Designing a nanobody against an ester cyclase

The target is the ester cyclase of Acidisoma cellulosilyticum: MTKTELSDLYRDYIACLNAQDWPRLGQFVHQQAVHNGRPFGLTGYRAMLEQDFRDIPDLHFTIQRLIVDPPMIASRLQFDCTPRASFLGLPVNGRRISFTENVFYECRDGKIADVWSVIDKPAIEAQL

The starting nanobody, numbered sequentially along its chain, is: EVQLVESGGGLVQAGGSLRLSCVASGITLEDRLLAWYRQPPGNERDWVATIYGGDTIYADSVKGRFTVSRDNAKNTLYLQMNSLEPEDTATYYCWDYSDDIWGQGTLVTVSS

The predicted pose of the binder on its target:
Amino acid sequence: MTKTELSDLYRDYIACLNAQDWPRLGQFVHQQAVHNGRPFGLTGYRAMLEQDFRDIPDLHFTIQRLIVDPPMIASRLQFDCTPRASFLGLPVNGRRISFTENVFYECRDGKIADVWSVIDKPAIEAQL
Amino acid sequence: EVQLVESGGGLVQAGGSLRLSCVASGITLEDRLLAWYRQPPGNERDWVATIYGGDTIYADSVKGRFTVSRDNAKNTLYLQMNSLEPEDTATYYCWDYSDDIWGQGTLVTVSS
Repeated sequence: MTKTELSDLYRDYIACLNAQDWPRLGQFVHQQAVHNGRPFGLTGYRAMLEQDFRDIPDLHFTIQRLIVDPPMIASRLQFDCTPRASFLGLPVNGRRISFTENVFYECRDGKIADVWSVIDKPAIEAQL
Repeated sequence: EVQLVESGGGLVQAGGSLRLSCVASGITLEDRLLAWYRQPPGNERDWVATIYGGDTIYADSVKGRFTVSRDNAKNTLYLQMNSLEPEDTATYYCWDYSDDIWGQGTLVTVSS
């Protein structure tokens, strides 16, 4: 997969998440996907995202930085959203917050297979 | 405040059974993605099982022996462990995805 092909796949994946188009998720995410060491597979990965949108109904993924070096993707995602209750153990409780997530992805068989994600929790805490 | 409290651990003979409980306060467990992990003595914390919606998934090492369930009325997550083996000896933790909260753990020791 070329740099351009992988970059396009990632942008389409983010569009899929923002549209909550879960039936299409398997076009982007490997059946055996591992997220932060959890071997959830595609089914668990989808469940995680569905939980994210239940917790944060106005969730929207904005790509702030993107680096692609096949099979790797590195992305910095921006969020400006309103968690309904606690989030990451913090009492957000309906306040609008702004934060980032830094994510490494490794692709296999043309799909996202391993994900290492870190959310900037200290930035959220500072807004509370 | 959000808390998870595990209980039900203890000493059991190989081939035996135990049921672990994880009681939540400060959150409602219904519709949450929840998991059981275990940490064998001197080792890393290993994923055991996850429940989300009406579905469950299990680590290969426990499939067919362990069952995760949720009692929404009691706000409690359960792990039913059958046909226990000495390698199941570990401290067992429940975990909530949304708040990234762990319980204190409950120790299970399986004697040969």

All structures and outcomes here are computed predictions for the binding interface, not measurements.

Problem. The binder's L33, in CDR1, rests against the target's helical A47 and M48, and its backbone hydrogen-bonds to Q51. What does L33S do?

Solution. The swap is computed to be strongly unfavorable. Serine only grazes the target's A47 and Q51, and the binder's S98 loses its hydrogen bond to Q51. A small polar side chain probably cannot cover this greasy patch.

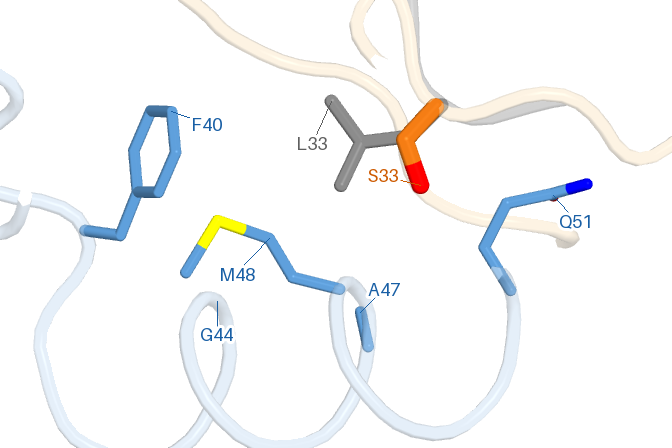
L33S near the target's A47, M48 and Q51, with the old side chain gray, the new one orange and target residues blue. The close-ups each come from a single predicted structure, whose polar contacts are dashed; the text follows the consensus of the predictions, so the two can differ.

Problem. In the binder's CDR3, W95 lies against the target's R38, while D99 hydrogen-bonds to S86 and the backbone of F87 and G89. How do W95F and D99Y fare together?

Solution. The predicted loss is large. The variant cannot be placed reliably, so neither swap can be singled out.

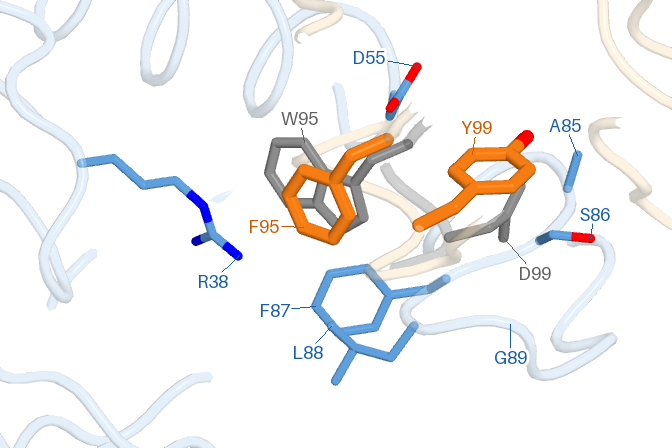
W95F and D99Y with the target's R38 and loop residues A85 to G89.

Problem. The binder's I57, in CDR2, touches the target's F40. Does moving the side chain's branch point, with I57L, matter?

Solution. This variant is predicted to bind more tightly and becomes the best design so far. Leucine now meets the target's T43. The binder's W47 picks up F40, its D31 picks up R54 and its Y52 picks up E50, while its Y37 leaves R38. The benefit may come from this resettling of the interface.

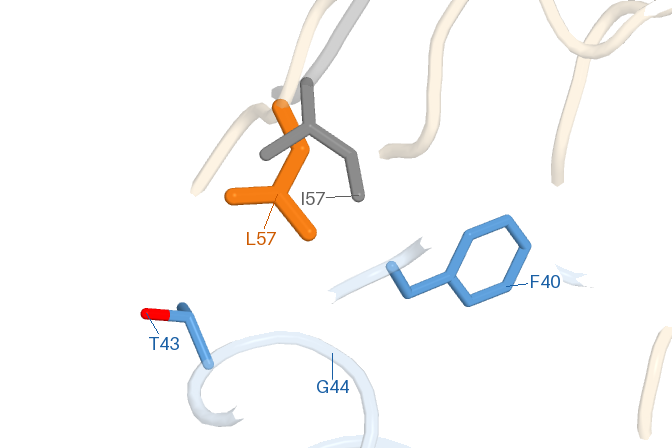
I57L beside the target's F40, T43 and G44.

Problem. With L57 carried forward, the binder's Y52, in CDR2, lies along the target's A47, E50 and Q51 and hydrogen-bonds to R54. L33 still covers A47 and M48. What follows from L33P with Y52W?

Solution. A large loss is predicted, with no dependable binding arrangement. Proline constrains the backbone and tryptophan adds bulk, so either could be responsible.

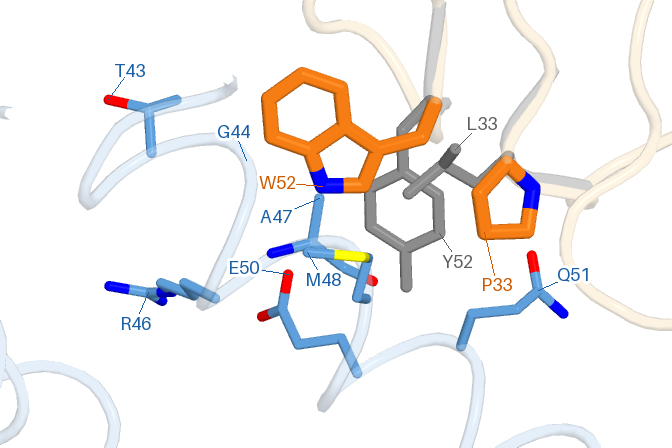
L33P and Y52W, laid onto the earlier design's pose, near the target's A47, M48, E50 and Q51.

Problem. The binder's D31, in CDR1, touches the target's R54. Its Y97, in CDR3, nestles against M48, Q51 and D52 and hydrogen-bonds to D52. What about D31E with Y97I?

Solution. The pair is computed to be very unfavorable, and its position on the target is uncertain. Isoleucine lacks tyrosine's ring and hydroxyl, a plausible cause, though this step does not isolate it.

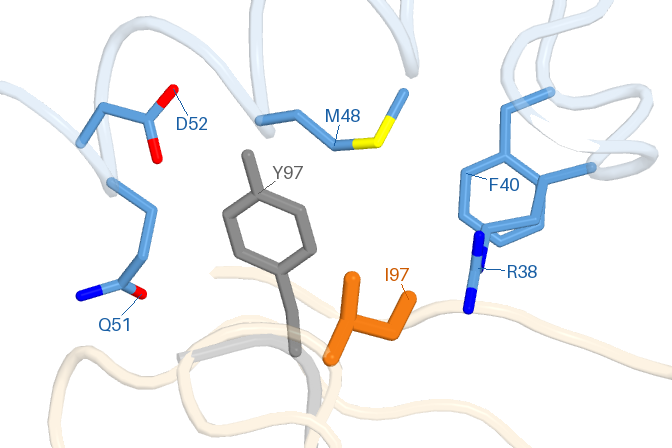
Y97I, laid onto the earlier design's pose, among the target's M48, Q51 and D52.

Problem. The binder's Y52 lines the target's helix, and its D99 holds the loop from S86 to G89. How does the design respond to Y52S with D99R?

Solution. It is predicted to bind far more weakly, and no trustworthy complex emerges. Removing a ring and reversing a charge could each be costly.

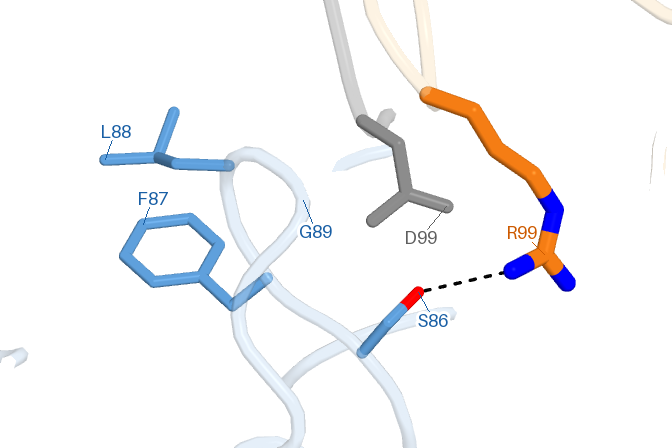
D99R beside the target's S86, F87, L88 and G89.

Problem. The binder's Y52 has both the target's acidic E50 and its basic R54 as neighbors. What does Y52R do alone?

Solution. Predicted binding is about the same, and tyrosine stays. Arginine keeps the contacts with the target's A47, E50 and Q51, adding a salt bridge to E50 and a hydrogen bond to Q51. The binder's D31 also gains a salt bridge to R54 and a backbone hydrogen bond to Q51. But the new positive charge sits close to R54, and repulsion may cancel these gains.

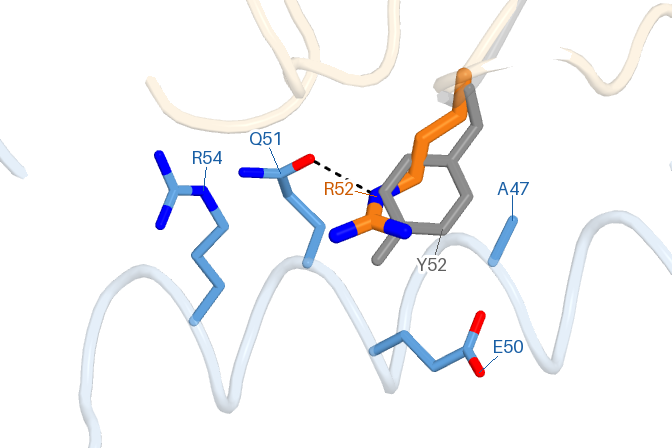
Y52R among the target's A47, E50, Q51 and R54.

Problem. The binder's W95 now rests against both R38 and F40 in a target loop. What happens with W95Q?

Solution. The result is a large predicted loss. Glutamine finds no lasting contact. The binder's Y37 and W47 meet the target's R38, but its D31 leaves R54 and its Y52 leaves E50 and Q51. Tryptophan's broad ring likely suits the arginine and phenylalanine here and steadies the wider interface.

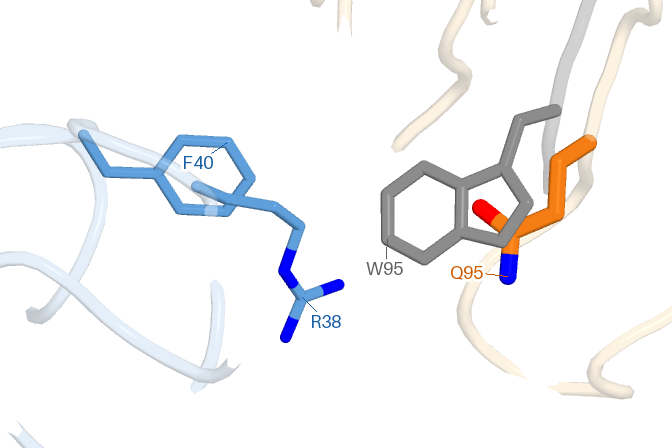
W95Q next to the target's R38 and F40.

Problem. In CDR1, the binder's D31 touches the target's R54, and its L33 covers A47 and M48. What is the effect of D31A with L33A?

Solution. The variant is predicted to bind much more weakly and cannot be positioned with confidence. That fits the earlier cost of shrinking L33, although D31A may contribute.

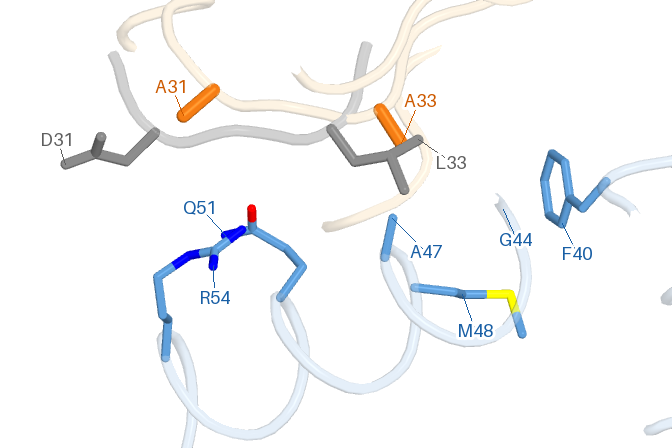
D31A and L33A near the target's A47, M48, Q51 and R54.

Problem. L33I and D99E both preserve side-chain chemistry, one at the target's A47 and M48, the other at its S86 to G89 loop. How do they fare?

Solution. Together they are computed to be unfavorable. Isoleucine touches the target's A47, M48 and Q51, but without the backbone hydrogen bond to Q51. Glutamate keeps the bonds to S86 and G89 and loses the one to F87. The binder's Y52 shifts from E50 toward T43 and G44, and its D31 and W47 lose R54 and F40. Altered shape may be the cause, but the two swaps cannot be separated.

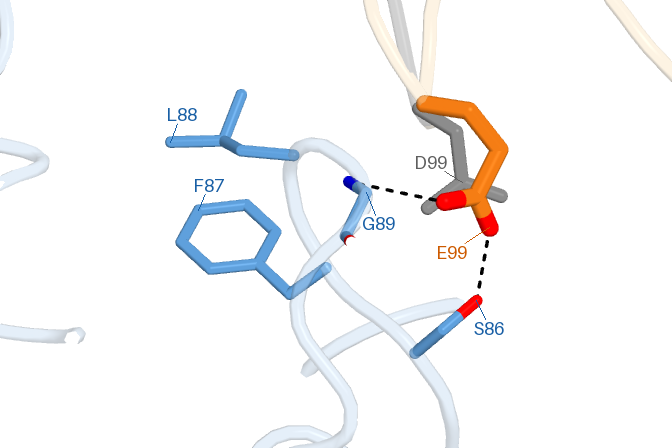
D99E beside the target's S86, F87, L88 and G89.

Problem. The binder's I27, in CDR1, just brushes the target's S86. What does I27V do?

Solution. The swap is computed to be neutral and is not kept. Valine makes no persistent contact, and there was probably little to lose at this edge.

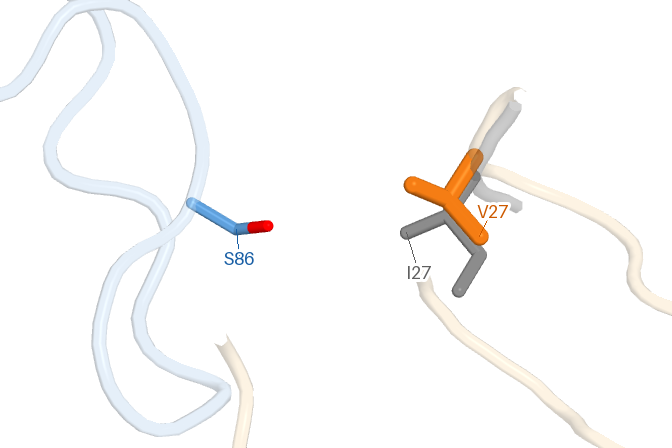
I27V near the target's S86.

Problem. The binder's Y97 sits against the target's M48, Q51 and D52, hydrogen-bonding to D52. What comes of Y97M?

Solution. Predicted binding weakens sharply, and the complex has no reliable geometry. This time the swap stands alone, suggesting that a flexible hydrophobic chain cannot replace the ring and its hydroxyl.

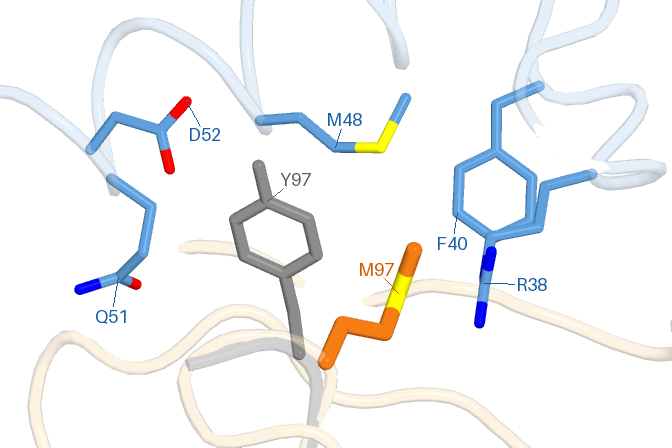
Y97M, laid onto the earlier design's pose, among the target's M48, Q51 and D52.

Problem. The binder's D99 bonds to the target's S86, F87 and G89, using both side chain and backbone. What does D99G do?

Solution. It brings a large predicted loss. Of those bonds, only the backbone-to-backbone link with the target's G89 survives, and the binder's D31 and Y52 lose R54 and Q51. The carboxylate apparently pins the loop, and glycine's flexibility may add to the cost.

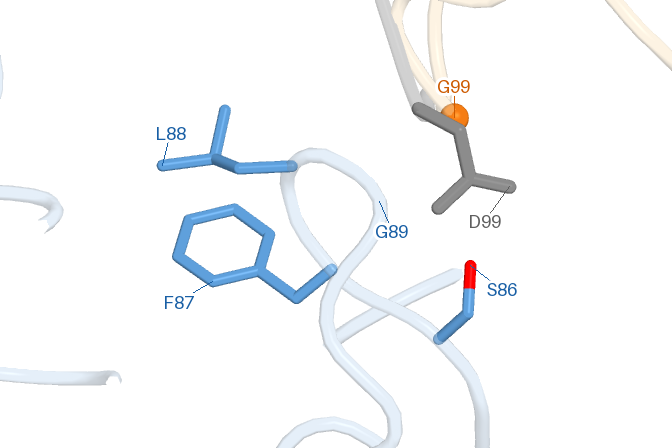
D99G beside the target's S86, F87, L88 and G89.

Problem. The binder's D31 touches the target's R54, and its Y52 hydrogen-bonds to R54 while lying along A47, E50 and Q51. What do D31Y and Y52F do together?

Solution. They give a predicted gain, and both enter the best design so far. Y31 hydrogen-bonds to the target's R54 through its backbone, while F52 settles over T43, G44 and A47. The binder's T50 regains F40, and its L57 leaves T43. A nonpolar ring may suit these small helical residues, but neither swap can be credited alone.

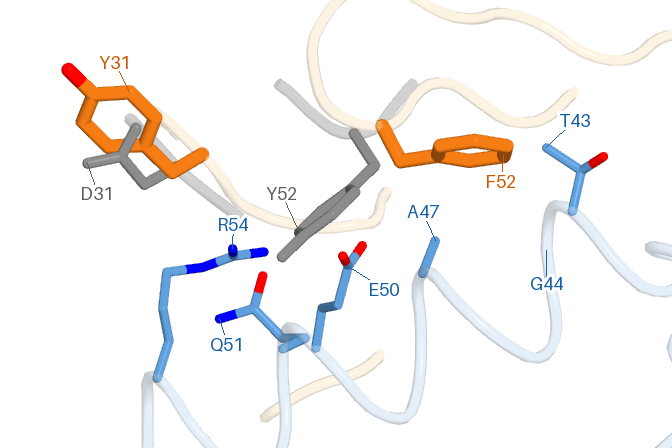
D31Y and Y52F along the target's T43, G44, A47, E50, Q51 and R54.

Problem. In this new background, the binder's L33 still rests on the target's A47 and M48. What about L33V?

Solution. Predicted binding is essentially unchanged, and leucine stays. Valine reaches the same two residues, so a somewhat smaller branched hydrophobe seems sufficient here.

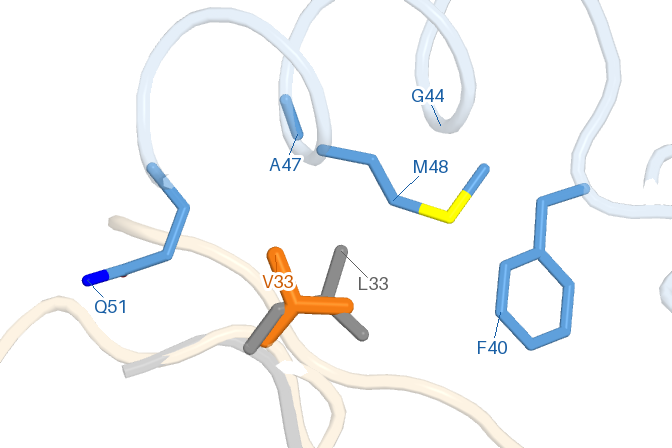
L33V near the target's A47, M48 and Q51.

Problem. Beside Y97, which bonds to the target's D52, the binder's S98 hydrogen-bonds to Q51 and D55 and pairs backbones with L88. How does Y97M with S98F fare?

Solution. The combination is computed to be strongly unfavorable, with no credible placement on the target. Y97M was already very costly alone, so this says little about S98F, although phenylalanine cannot make serine's side-chain hydrogen bonds.

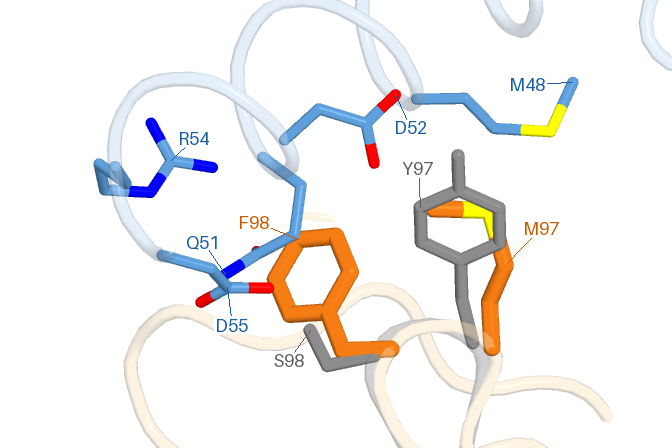
Y97M and S98F, laid onto the earlier design's pose, near the target's M48, Q51, D52 and D55.

The best design overall carries D31Y, Y52F and I57L. It has a confidently modelled interface and is predicted to bind far more tightly than the start.

Its sequence is: EVQLVESGGGLVQAGGSLRLSCVASGITLEYRLLAWYRQPPGNERDWVATIFGGDTLYADSVKGRFTVSRDNAKNTLYLQMNSLEPEDTATYYCWDYSDDIWGQGTLVTVSS

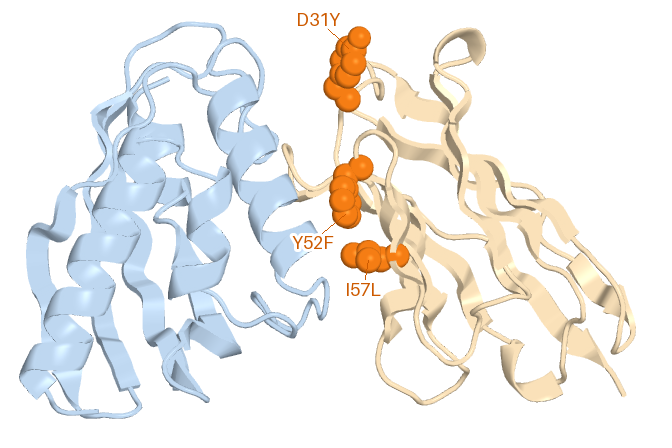
The final complex, with the target pale blue, the binder pale orange and the changed side chains as orange spheres.

What does this target want? The predictions favor keeping the binder's CDR3 intact: tryptophan at 95 against the target's R38 and F40, tyrosine at 97 bonding to D52, and aspartate at 99 holding the S86 to G89 loop. Between them, S98 bonds to the target's Q51, D55 and L88, though it is never changed alone.

Along the target's helix, they favor leucine or valine at binder position 33, covering A47 and M48, and phenylalanine at 52 over T43, G44 and A47, together with tyrosine at 31 near R54. Leucine is preferred to isoleucine at 57, where it finally joins the binder's W47 and T50 around the target's F40.

The swaps to avoid, by these predictions, put a small polar residue at binder position 33, remove the ring at 95 or 97, or strip the side chain from 99. An added salt bridge may bring nothing when it also places like charges side by side.